# Editing an antibody against a Microbacterium DNA topoisomerase

The binder covers a mostly helical surface of an ATP-hydrolyzing DNA topoisomerase from Microbacterium, possibly a single domain of the enzyme. This surface includes the N-terminal helix and a later, acid-rich stretch of helices and loops.

Target: MTEKQNLQGRRWLLGITLMAAEQASRVLEVCASVEGDDAALNRALCEEFDINPIDAEVVLSLQVRRFTPASIARMRSELAEMERRIELVEEH

Starting antibody Fv: VH: EVKLQESGGGLVQPGGSLKLSCATSGFTAEFYIDYWVRQTPEKRLEWVAYITQDGIRKYYPDTVKGRFTISRDNAKNTLYLQMSRLKSEDTAMYYCARSEVGDPRAYWGQGTTVTVSS VL: DIVLTQSPSSLSASLGDTITITCHASQNIKSFFSWYQQKPGNIPKLLIYKASSLHTGVPSRFSGSGSGTGFTLTISSLQPEDIATYYCQQDRDSPLTFGGGTKLEIK

Backbone model:
């Protein structure tokens, strides 16, 4: 139970991170275009990416090193592995 | 087994301060977003804070902004809510909750009661 | 703030009935919408997320529908354990907000 839940938590976090990293130019364009406070920025990300305010805060916390092709490739591999491990836990 | 348990509630006069704690177990804390939600005596549910899994980004509704501070210590598996300049309308049962990123599909604690009255 | 208005505020029904509870949002929230159940003396528990997806362990007699501004929770084959207050909740915009609740009683 705890292993499955922690695998699912990692999978969700990785999914949001990967979505943003694969679209890094769109993330930066939204950030550059927003006038106003953090609330306005959060709202703009929610609209652009069709995500909730909490996911938008995860996007805003990302380090730019996540945007490199090597990091993206690594995250894709990790996501596939998480999904495979979750399937194995569910089968047993 | 996953668990959340709040503590630190009590009776406080208006203008006073109180710090709530939420002990968690069974989680790898870095994977989760944490929340404080309150339920008033009228049974209304109000979300009062959230904090990202790394403890860096925080959000508050205007009703508590500037008075409440959420924080977390992942090494100690503990979530906190520092409340200052308390008002009678802050009287409620306070729950900590933990969810996967992007989803308040939550593990909730049992709550701790805060009463603000003269 | 996005206001959620639940209807009815209370409801009395018989075992085996099918009942519906509605929730109206003050602006378009797409499907960023959830239903919670709070049984007497207990903490709130998630039933439905993303408007229509059942949370793990929730019986299939619960269903959710709607998008935009109008949402419906349907409970079929009402059971004694369904006595609870039901809350809607939106996560489209901050602050996250809840409806005022619908108290369900079995007569």
């Amino acid at each position: 139970m705890t292993e499955k839940q922690n695998l699912q938590g990692r999978r969700w976090l990785l999914g949001i991170t990967l979505m943003a990293a694969e679209q890094a130019s769109r993330v930066l364009e939204v950030c550059a275009s927003v006038e106003g406070d953090d609330a306005a920025l959060n709202r703009a990300l929610c609209e652009e990416f069709d995500i909730n305010p909490i996911d938008a805060e995860v996007v805003l916390s990302l380090q730019v090193r996540r945007f490199t092709p090597a990091s993206i490739a690594r995250m894709r591999s990790e996501l596939a592995e998480m999904e495979r491990r979750i399937e194995l836990v569910e089968e047993h | 087994e996953v668990k959340l348990q709040e503590s630190g509630g009590g009776l406080v006069q208006p203008g006073g301060s109180l710090k709530l704690s939420c002990a968690t177990s069974g989680f790898t804390a870095e994977f989760y977003i944490d929340y404080w939600v309150r339920q008033t005596p009228e049974k209304r549910l109000e979300w009062v804070a959230y904090i990202t899994q790394d403890g860096i980004r925080k959000y508050y509704p205007d009703t508590v902004k500037g008075r409440f501070t959420i924080s977390r210590d992942n090494a100690k598996n503990t979530l906190y809510l520092q409340m200052s300049r308390l008002k009678s309308e802050d009287t409620a049962m306070y729950y900590c909750a933990r969810s996967e990123v992007g989803d308040p599909r939550a593990y909730w604690g049992q709550g701790t009661t805060v009463t603000v009255s003269s | 703030d996005i206001v959620l208005t639940q209807s009815p505020s209370s409801l009395s029904a018989s075992l085996g009935d099918t009942i519906t509870i509605t929730c109206h949002a003050s602006q378009n929230i797409k499907s960023f919408f959830s239903w919670y159940q709070q049984k007497p003396g207990n903490i709130p528990k998630l039933l439905i997320y993303k408007a229509s997806s059942l949370h793990t362990g929730v019986p299939s007699r619960f269903s959710g529908s709607g998008s935009g501004t109008g949402f419906t929770l349907t409970i079929s084959s009402l059971q004694p354990e369904d006595i609870a207050t039901y809350y809607c909740q939106q996560d489209r915009d901050s602050p996250l907000t809840f409806g005022g609740g619908t108290k369900l009683e079995i007569k």

Numbering is sequential along each chain. Binder residues are marked heavy-chain or light-chain, and unmarked ones are the target's. All structures and outcomes are computed, and none has been checked by experiment. Each mutant is made from, and compared with, the best design so far.

## Light-chain Phe32Val

Light-chain Phe32 rests against the target loop of Asp50, Ile51 and Asn52. What happens with a smaller, branched side chain?

Result: Predicted binding is much weaker, and no reliable bound structure emerges. Valine is probably too short to cover the loop as the ring does.

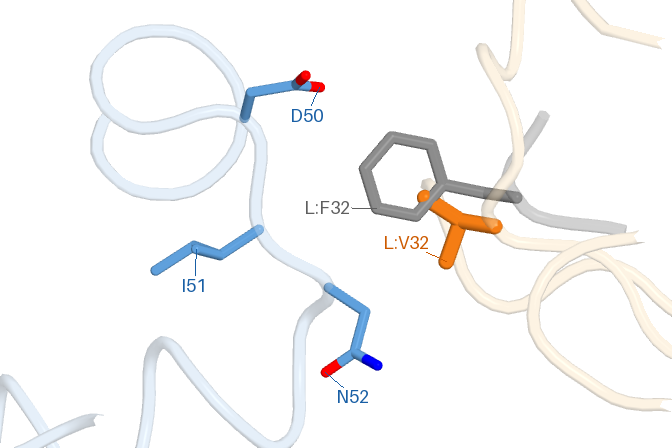
Light-chain Phe32Val beside Asp50, Ile51 and Asn52, with the old side chain gray, the new one orange and target residues blue. Throughout, dashed lines are the polar contacts of just the one model drawn; only those that persist from model to model count as bonds in the text.

## Heavy-chain Lys58Thr/Ser99Ala and light-chain Ser94Leu

Neither heavy-chain residue keeps steady contact with the target, while light-chain Ser94 touches Pro53. How do these less polar replacements fare?

Result: The edits are expected to enhance affinity, and this becomes the best design so far. Light-chain Leu94 packs against Asn42 and Pro53, and its backbone hydrogen-bonds to Arg43. Heavy-chain Ala99 grazes Ile54, and heavy-chain Thr58 stays clear. The antibody shifts, moving heavy-chain Phe31 from Asn6 and Gly9 onto Leu13, Glu57 and Val58. Better packing may explain the gain, though no edit is isolated.

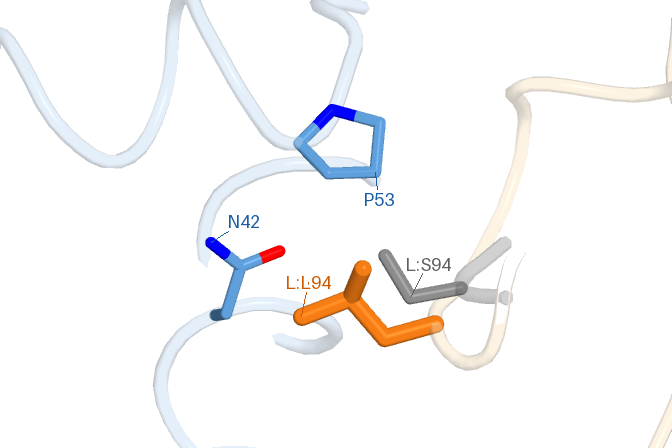
Light-chain Ser94Leu with Asn42 and Pro53.

## Heavy-chain Phe31Met/Arg57His/Gly102Ile

Heavy-chain Phe31 now lies across Leu13, Glu57, Val58 and Ser61. Heavy-chain Arg57 forms salt bridges with Asp38 and Glu57, and heavy-chain Gly102 skims Gly9 and Trp12. What does replacing them do?

Result: The modelled interaction gets much weaker. Methionine keeps only Leu13 and Val58, histidine hydrogen-bonds to Asp38, and isoleucine meets Gly9. The lost salt bridges are a plausible cause.

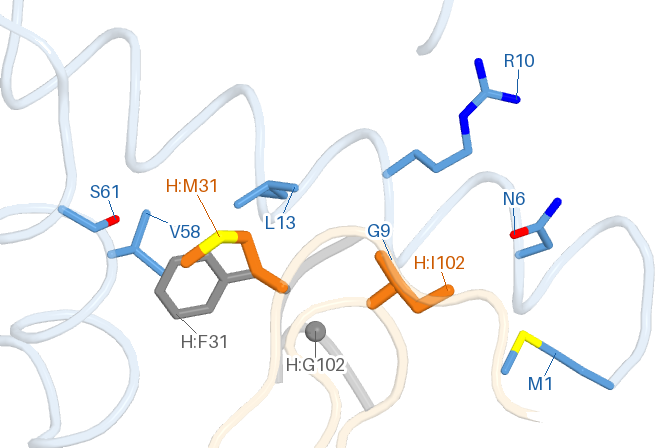
Heavy-chain Phe31Met/Gly102Ile near Gly9, Leu13, Val58 and Ser61.

## Heavy-chain Glu30Trp/Tyr50Trp and light-chain Phe32Trp

Heavy-chain Glu30 touches Leu13, heavy-chain Tyr50 touches Glu57, and light-chain Phe32 covers the Asp50 loop. How does tryptophan suit these positions?

Result: Predicted binding is about the same, so the edits are not kept. Heavy-chain Trp30 meets Arg10, and heavy-chain Trp50 spans Pro53, Ile54 and Glu57. Light-chain Trp32 retains Ile51 and Asn52 and hydrogen-bonds to Asp50, but light-chain Arg92 loses its bonds to Cys46 and Asp50. Gains and losses may cancel.

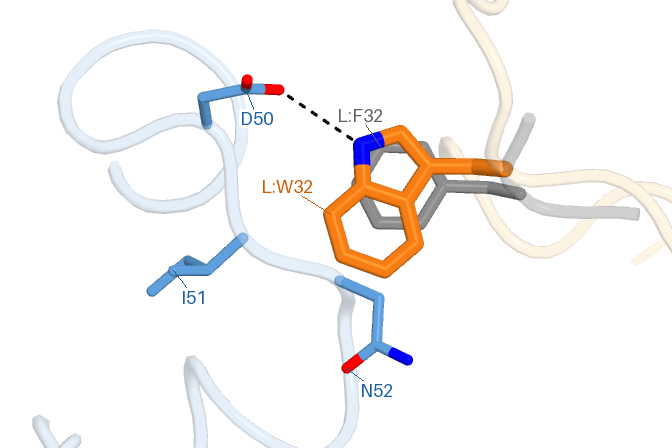
Light-chain Phe32Trp with Asp50, Ile51 and Asn52.

## Heavy-chain Arg57Tyr and light-chain Lys30His/Thr56Tyr

Heavy-chain Arg57 pairs with Asp38 and Glu57, light-chain Lys30 pairs with Asp50, and light-chain Thr56 brushes Gln5. What do aromatic replacements bring?

Result: This mutant is predicted to impair binding. Heavy-chain Tyr57 merely leans on Asp38, light-chain His30 hydrogen-bonds to Asp50, and light-chain Tyr56 finds no lasting partner. Removing positive charges opposite acidic residues is the likely cost.

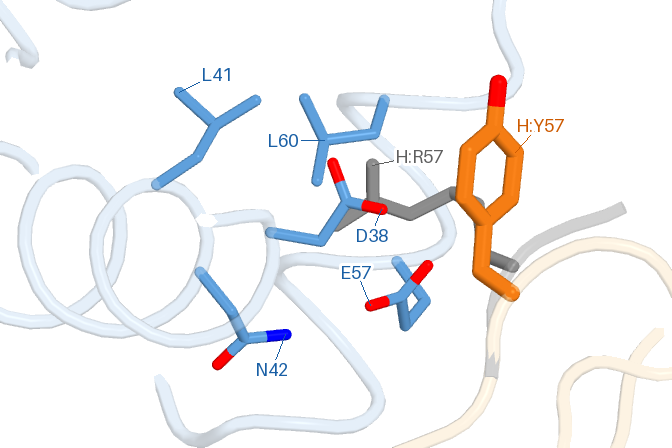
Heavy-chain Arg57Tyr among Asp38, Glu57 and Leu60.

## Heavy-chain Arg57Lys

Besides its salt bridges, heavy-chain Arg57 hydrogen-bonds to the Asp38 backbone and packs against Leu60. How does lysine, with the same charge, compare?

Result: The edit is expected to reduce affinity sharply. Lysine keeps only the Asp38 salt bridge, and the antibody moves, drawing heavy-chain Phe31 off Glu57, Val58 and Ser61. Arginine's broad guanidinium group apparently spans both acids in a way that lysine's compact amine cannot.

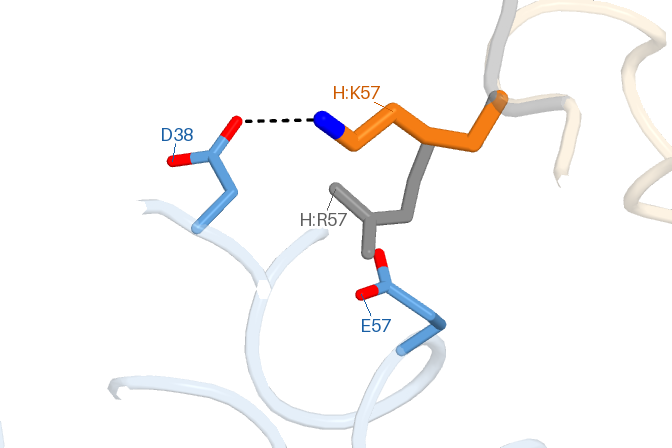
Heavy-chain Arg57Lys with Asp38 and Glu57, the old binder overlaid on the new pose.

## Heavy-chain Tyr50Phe/Arg57Lys and light-chain Thr56Glu

Heavy-chain Tyr50 and Arg57 both contact Glu57, and light-chain Thr56 sits lightly against Gln5. How does the lysine behave alongside these other edits?

Result: Predicted binding is far weaker. Heavy-chain Phe50 touches Ile54 and Glu57, and light-chain Glu56 gains a salt bridge with Lys4. Heavy-chain Lys57 again misses Glu57 as the pose shifts, which alone could account for the drop.

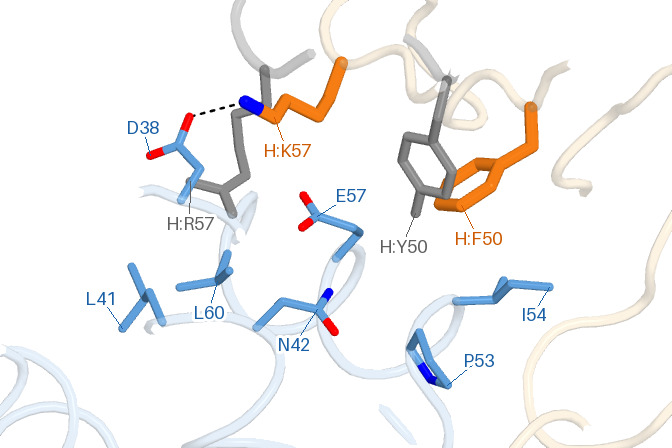
Heavy-chain Tyr50Phe/Arg57Lys near Asp38, Ile54 and Glu57.

## Heavy-chain Thr52Tyr/Arg57Trp/Val101Ile

Heavy-chain Thr52 and Arg57 meet at Glu57, while heavy-chain Val101 sits on Leu13 and Val58. What is the effect of bulkier side chains?

Result: The modelled interaction gets considerably weaker. Tyrosine only skims Val58 and Ser61, tryptophan hydrogen-bonds to Glu57 but misses Asp38, and isoleucine contacts Trp12 instead. Crowding may compound the loss of charge.

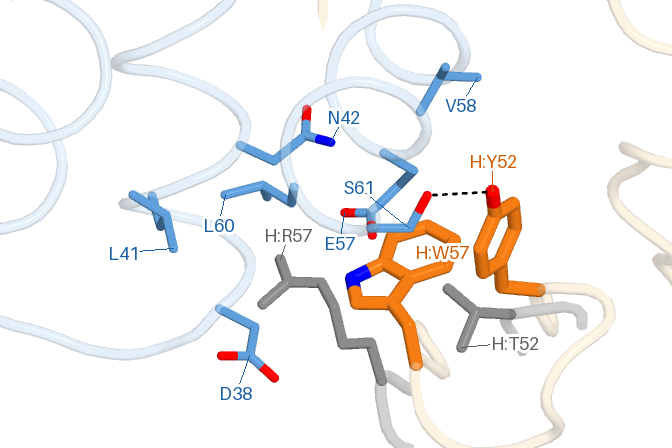
Heavy-chain Thr52Tyr/Arg57Trp near Asp38, Glu57, Val58 and Ser61.

## Heavy-chain Tyr59Leu/Gly102Val and light-chain Phe32Gly

Heavy-chain Tyr59 touches Ala39, heavy-chain Gly102 lies near Gly9 and Trp12, and light-chain Phe32 covers the Asp50 loop. What follows when the rings go and the glycine grows?

Result: The edits are predicted to impair binding severely, leaving no trustworthy pose. Losing the light-chain ring may be enough, as it was with valine.

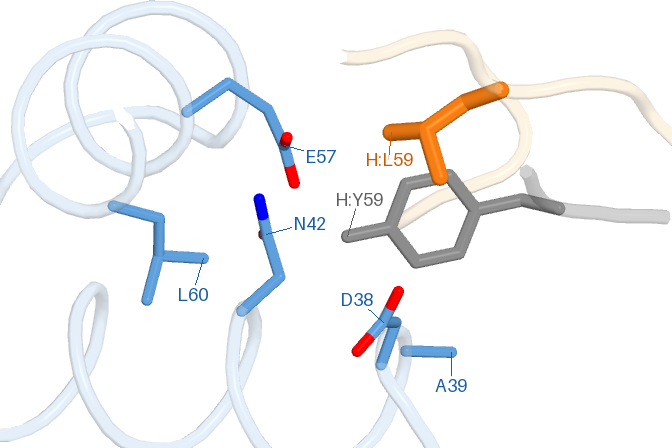
Heavy-chain Tyr59Leu near Asp38, Ala39 and Glu57.

## Heavy-chain Tyr50Phe

Heavy-chain Tyr50 lies against Glu57. What does removing just its hydroxyl do?

Result: Predicted binding is weaker. The ring keeps Glu57 and adds Ile54, but the antibody shifts and heavy-chain Phe31 leaves Leu13, Glu57 and Val58 for Gly9 and Arg10. A polar group on the ring, which tryptophan also has, may help settle the pose.

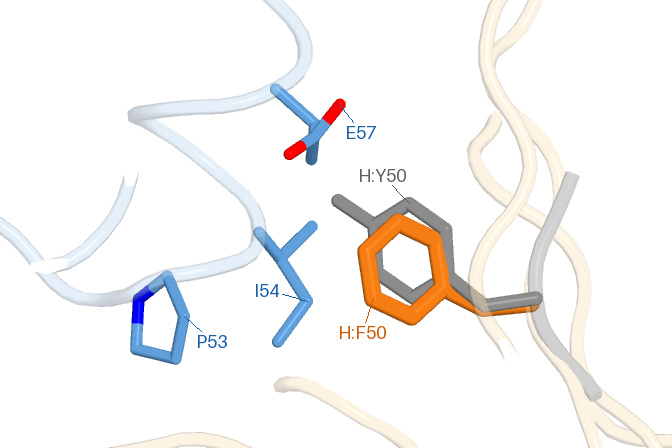
Heavy-chain Tyr50Phe with Pro53, Ile54 and Glu57, the old binder overlaid on the new pose.

## Light-chain Thr56Asp

Light-chain Thr56 makes only glancing contact with Gln5. How does an acid fare here?

Result: The edit is expected to reduce affinity greatly. Aspartate has no stable partner, and light-chain Leu94 loses Asn42. These small contact changes do not explain so large a drop.

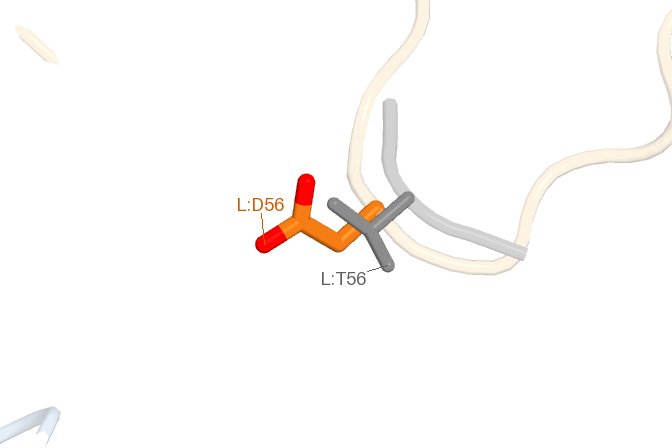
Light-chain Thr56Asp, the old binder overlaid on the new pose, with no target residue near enough to draw.

## Light-chain Lys30Arg/Asp91Asn/Arg92Tyr

Light-chain Lys30 and Arg92 both form salt bridges with Asp50, and the arginine also bonds to the Cys46 backbone. Light-chain Asp91 hydrogen-bonds to Asn52. What happens when this network is rewritten?

Result: The modelled interaction gets far weaker, with no dependable bound arrangement. The polar network probably helps hold the loop, though the edits' individual effects are unknown.

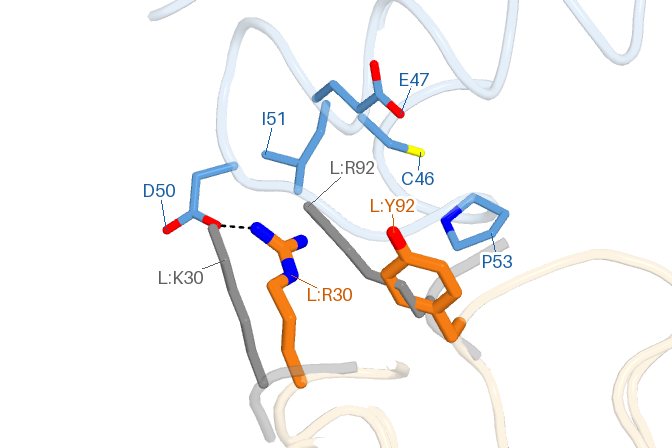
Light-chain Lys30Arg/Arg92Tyr near Cys46, Glu47 and Asp50.

## Heavy-chain Thr52Ser/Glu100Asp and light-chain Phe32Tyr

Heavy-chain Thr52 touches Glu57, heavy-chain Glu100 has no steady partner, and light-chain Phe32 lies on the Asp50 loop. How do close chemical relatives compare?

Result: Predicted binding is much weaker. Light-chain Tyr32 keeps its packing and adds hydrogen bonds to Asp50 and Ile51. The serine and aspartate only graze the target, and heavy-chain Phe31 loses Glu57, Val58 and Ser61. Looser heavy-chain packing may outweigh the new bonds.

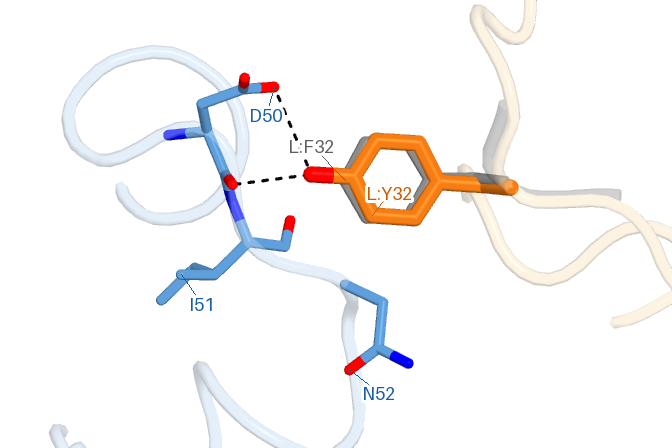
Light-chain Phe32Tyr with Asp50, Ile51 and Asn52.

## Heavy-chain Tyr59Arg/Val101Gln and light-chain Leu94Tyr

Heavy-chain Tyr59 touches Ala39, heavy-chain Val101 contacts Leu13 and Val58, and light-chain Leu94 meets Asn42, Arg43 and Pro53. What do more polar residues do?

Result: The edits are predicted to impair binding markedly. Heavy-chain Arg59 forms salt bridges with Asp38 and Glu57, but the glutamine only brushes Trp12, light-chain Tyr94 lacks the Arg43 bond, and the pose shifts. Lost hydrophobic packing may be responsible.

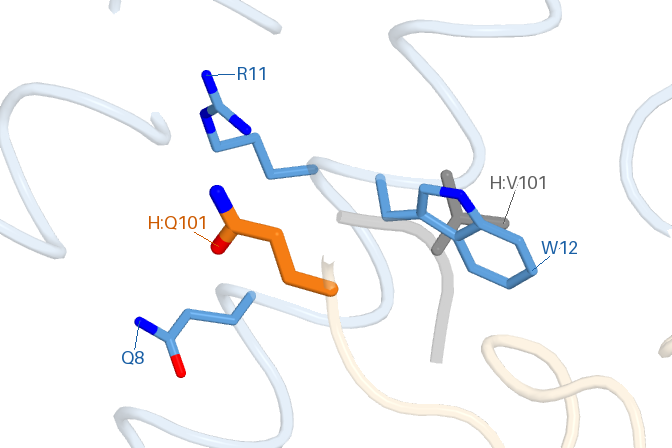
Heavy-chain Val101Gln near Gln8, Arg11 and Trp12, the old binder overlaid on the new pose.

## Light-chain Asp93Ser

Light-chain Asp93 rests against Arg43, without the salt bridge it made in the starting design. What does a small, neutral residue do here?

Result: Predicted binding is stronger, making this the best design so far. Serine keeps the Arg43 contact, heavy-chain Tyr50 gains a hydrogen bond to the Pro53 backbone, and heavy-chain Val101 reaches Ile54. Shedding an unpaired negative charge near an acidic surface may let the antibody settle closer.

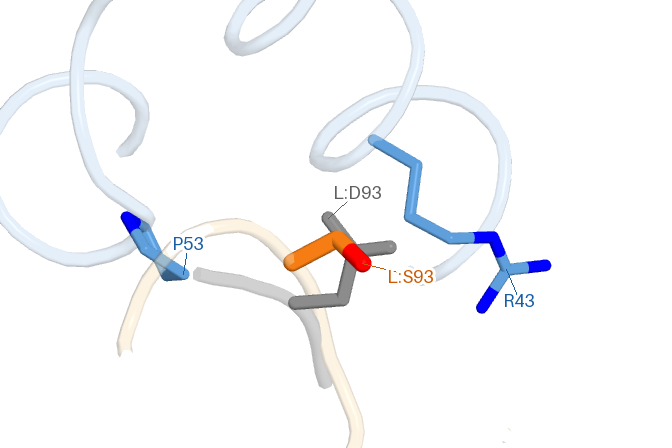
Light-chain Asp93Ser with Arg43 and Pro53.

## Heavy-chain Phe31Ile/Tyr32Trp/Val101Gln

Heavy-chain Phe31 and Val101 share Leu13 and Val58, the valine also touching Trp12 and Ile54. Heavy-chain Tyr32 skims Ile54. How does reshaping this cluster turn out?

Result: The modelled interaction gets much weaker. Isoleucine retains only Val58 and glutamine only Leu13, while tryptophan still just skims Ile54. Thinner coverage of this hydrophobic patch is the likely cause.

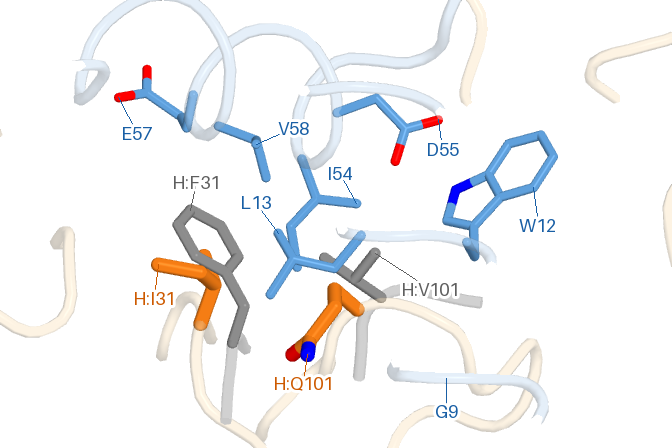
Heavy-chain Phe31Ile/Val101Gln near Trp12, Leu13, Ile54 and Val58.

## Light-chain His55Tyr

Light-chain His55 has no persistent target contact. What difference does tyrosine make?

Result: Predicted binding is essentially unchanged, and the edit is not kept. Tyrosine just brushes Gln5, probably too lightly to matter.

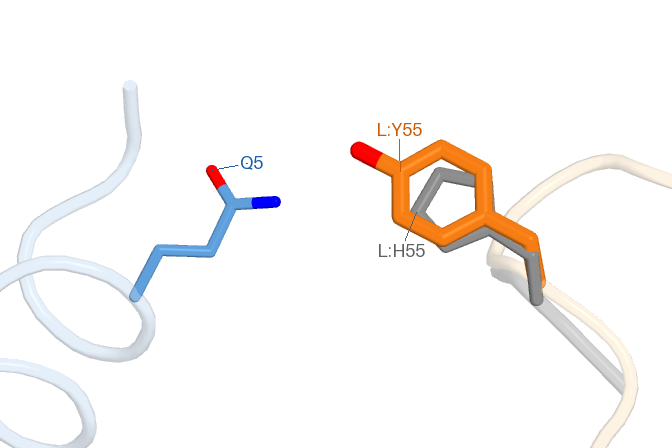
Light-chain His55Tyr with Gln5.

## What this target wants from a binder

The best design overall carries heavy-chain Lys58Thr/Ser99Ala and light-chain Asp93Ser/Ser94Leu. Its interface is confidently modelled, and its predicted binding is far stronger than the starting design's.

Final design: VH: EVKLQESGGGLVQPGGSLKLSCATSGFTAEFYIDYWVRQTPEKRLEWVAYITQDGIRTYYPDTVKGRFTISRDNAKNTLYLQMSRLKSEDTAMYYCARAEVGDPRAYWGQGTTVTVSS VL: DIVLTQSPSSLSASLGDTITITCHASQNIKSFFSWYQQKPGNIPKLLIYKASSLHTGVPSRFSGSGSGTGFTLTISSLQPEDIATYYCQQDRSLPLTFGGGTKLEIK

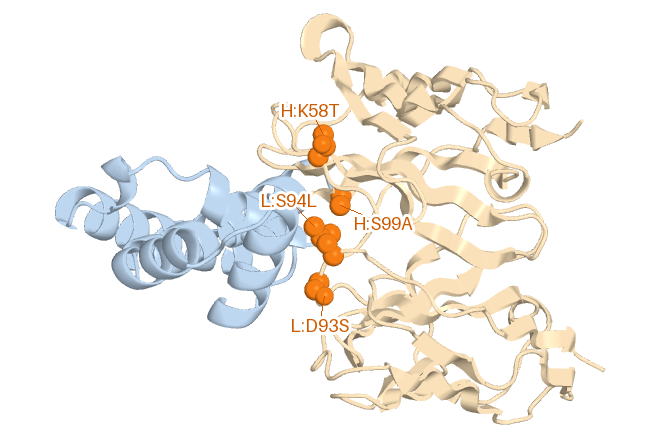
The final complex, with the target pale blue, the binder pale orange and side chains that differ from the start as orange spheres.

Around Asp38 and Glu57, the predictions favor heavy-chain Arg57, for which even lysine substitutes poorly, supported by heavy-chain Tyr50, Thr52 and Tyr59. The patch of Trp12, Leu13, Ile54 and Val58 appears to suit hydrophobic heavy-chain Phe31 and Val101, though these were only edited in combinations.

At the Asp50 loop, they favor an aromatic ring at light-chain position 32, with positive light-chain Lys30 and Arg92 facing Asp50 and light-chain Asp91 bonding to Asn52. Near Arg43 and Pro53, they favor small, neutral light-chain Ser93 beside hydrophobic light-chain Leu94.

The predictions argue against replacing heavy-chain Arg57, shrinking light-chain Phe32, removing the hydroxyl of heavy-chain Tyr50, placing aspartate at light-chain position 56, or giving up hydrophobic packing for new polar bonds.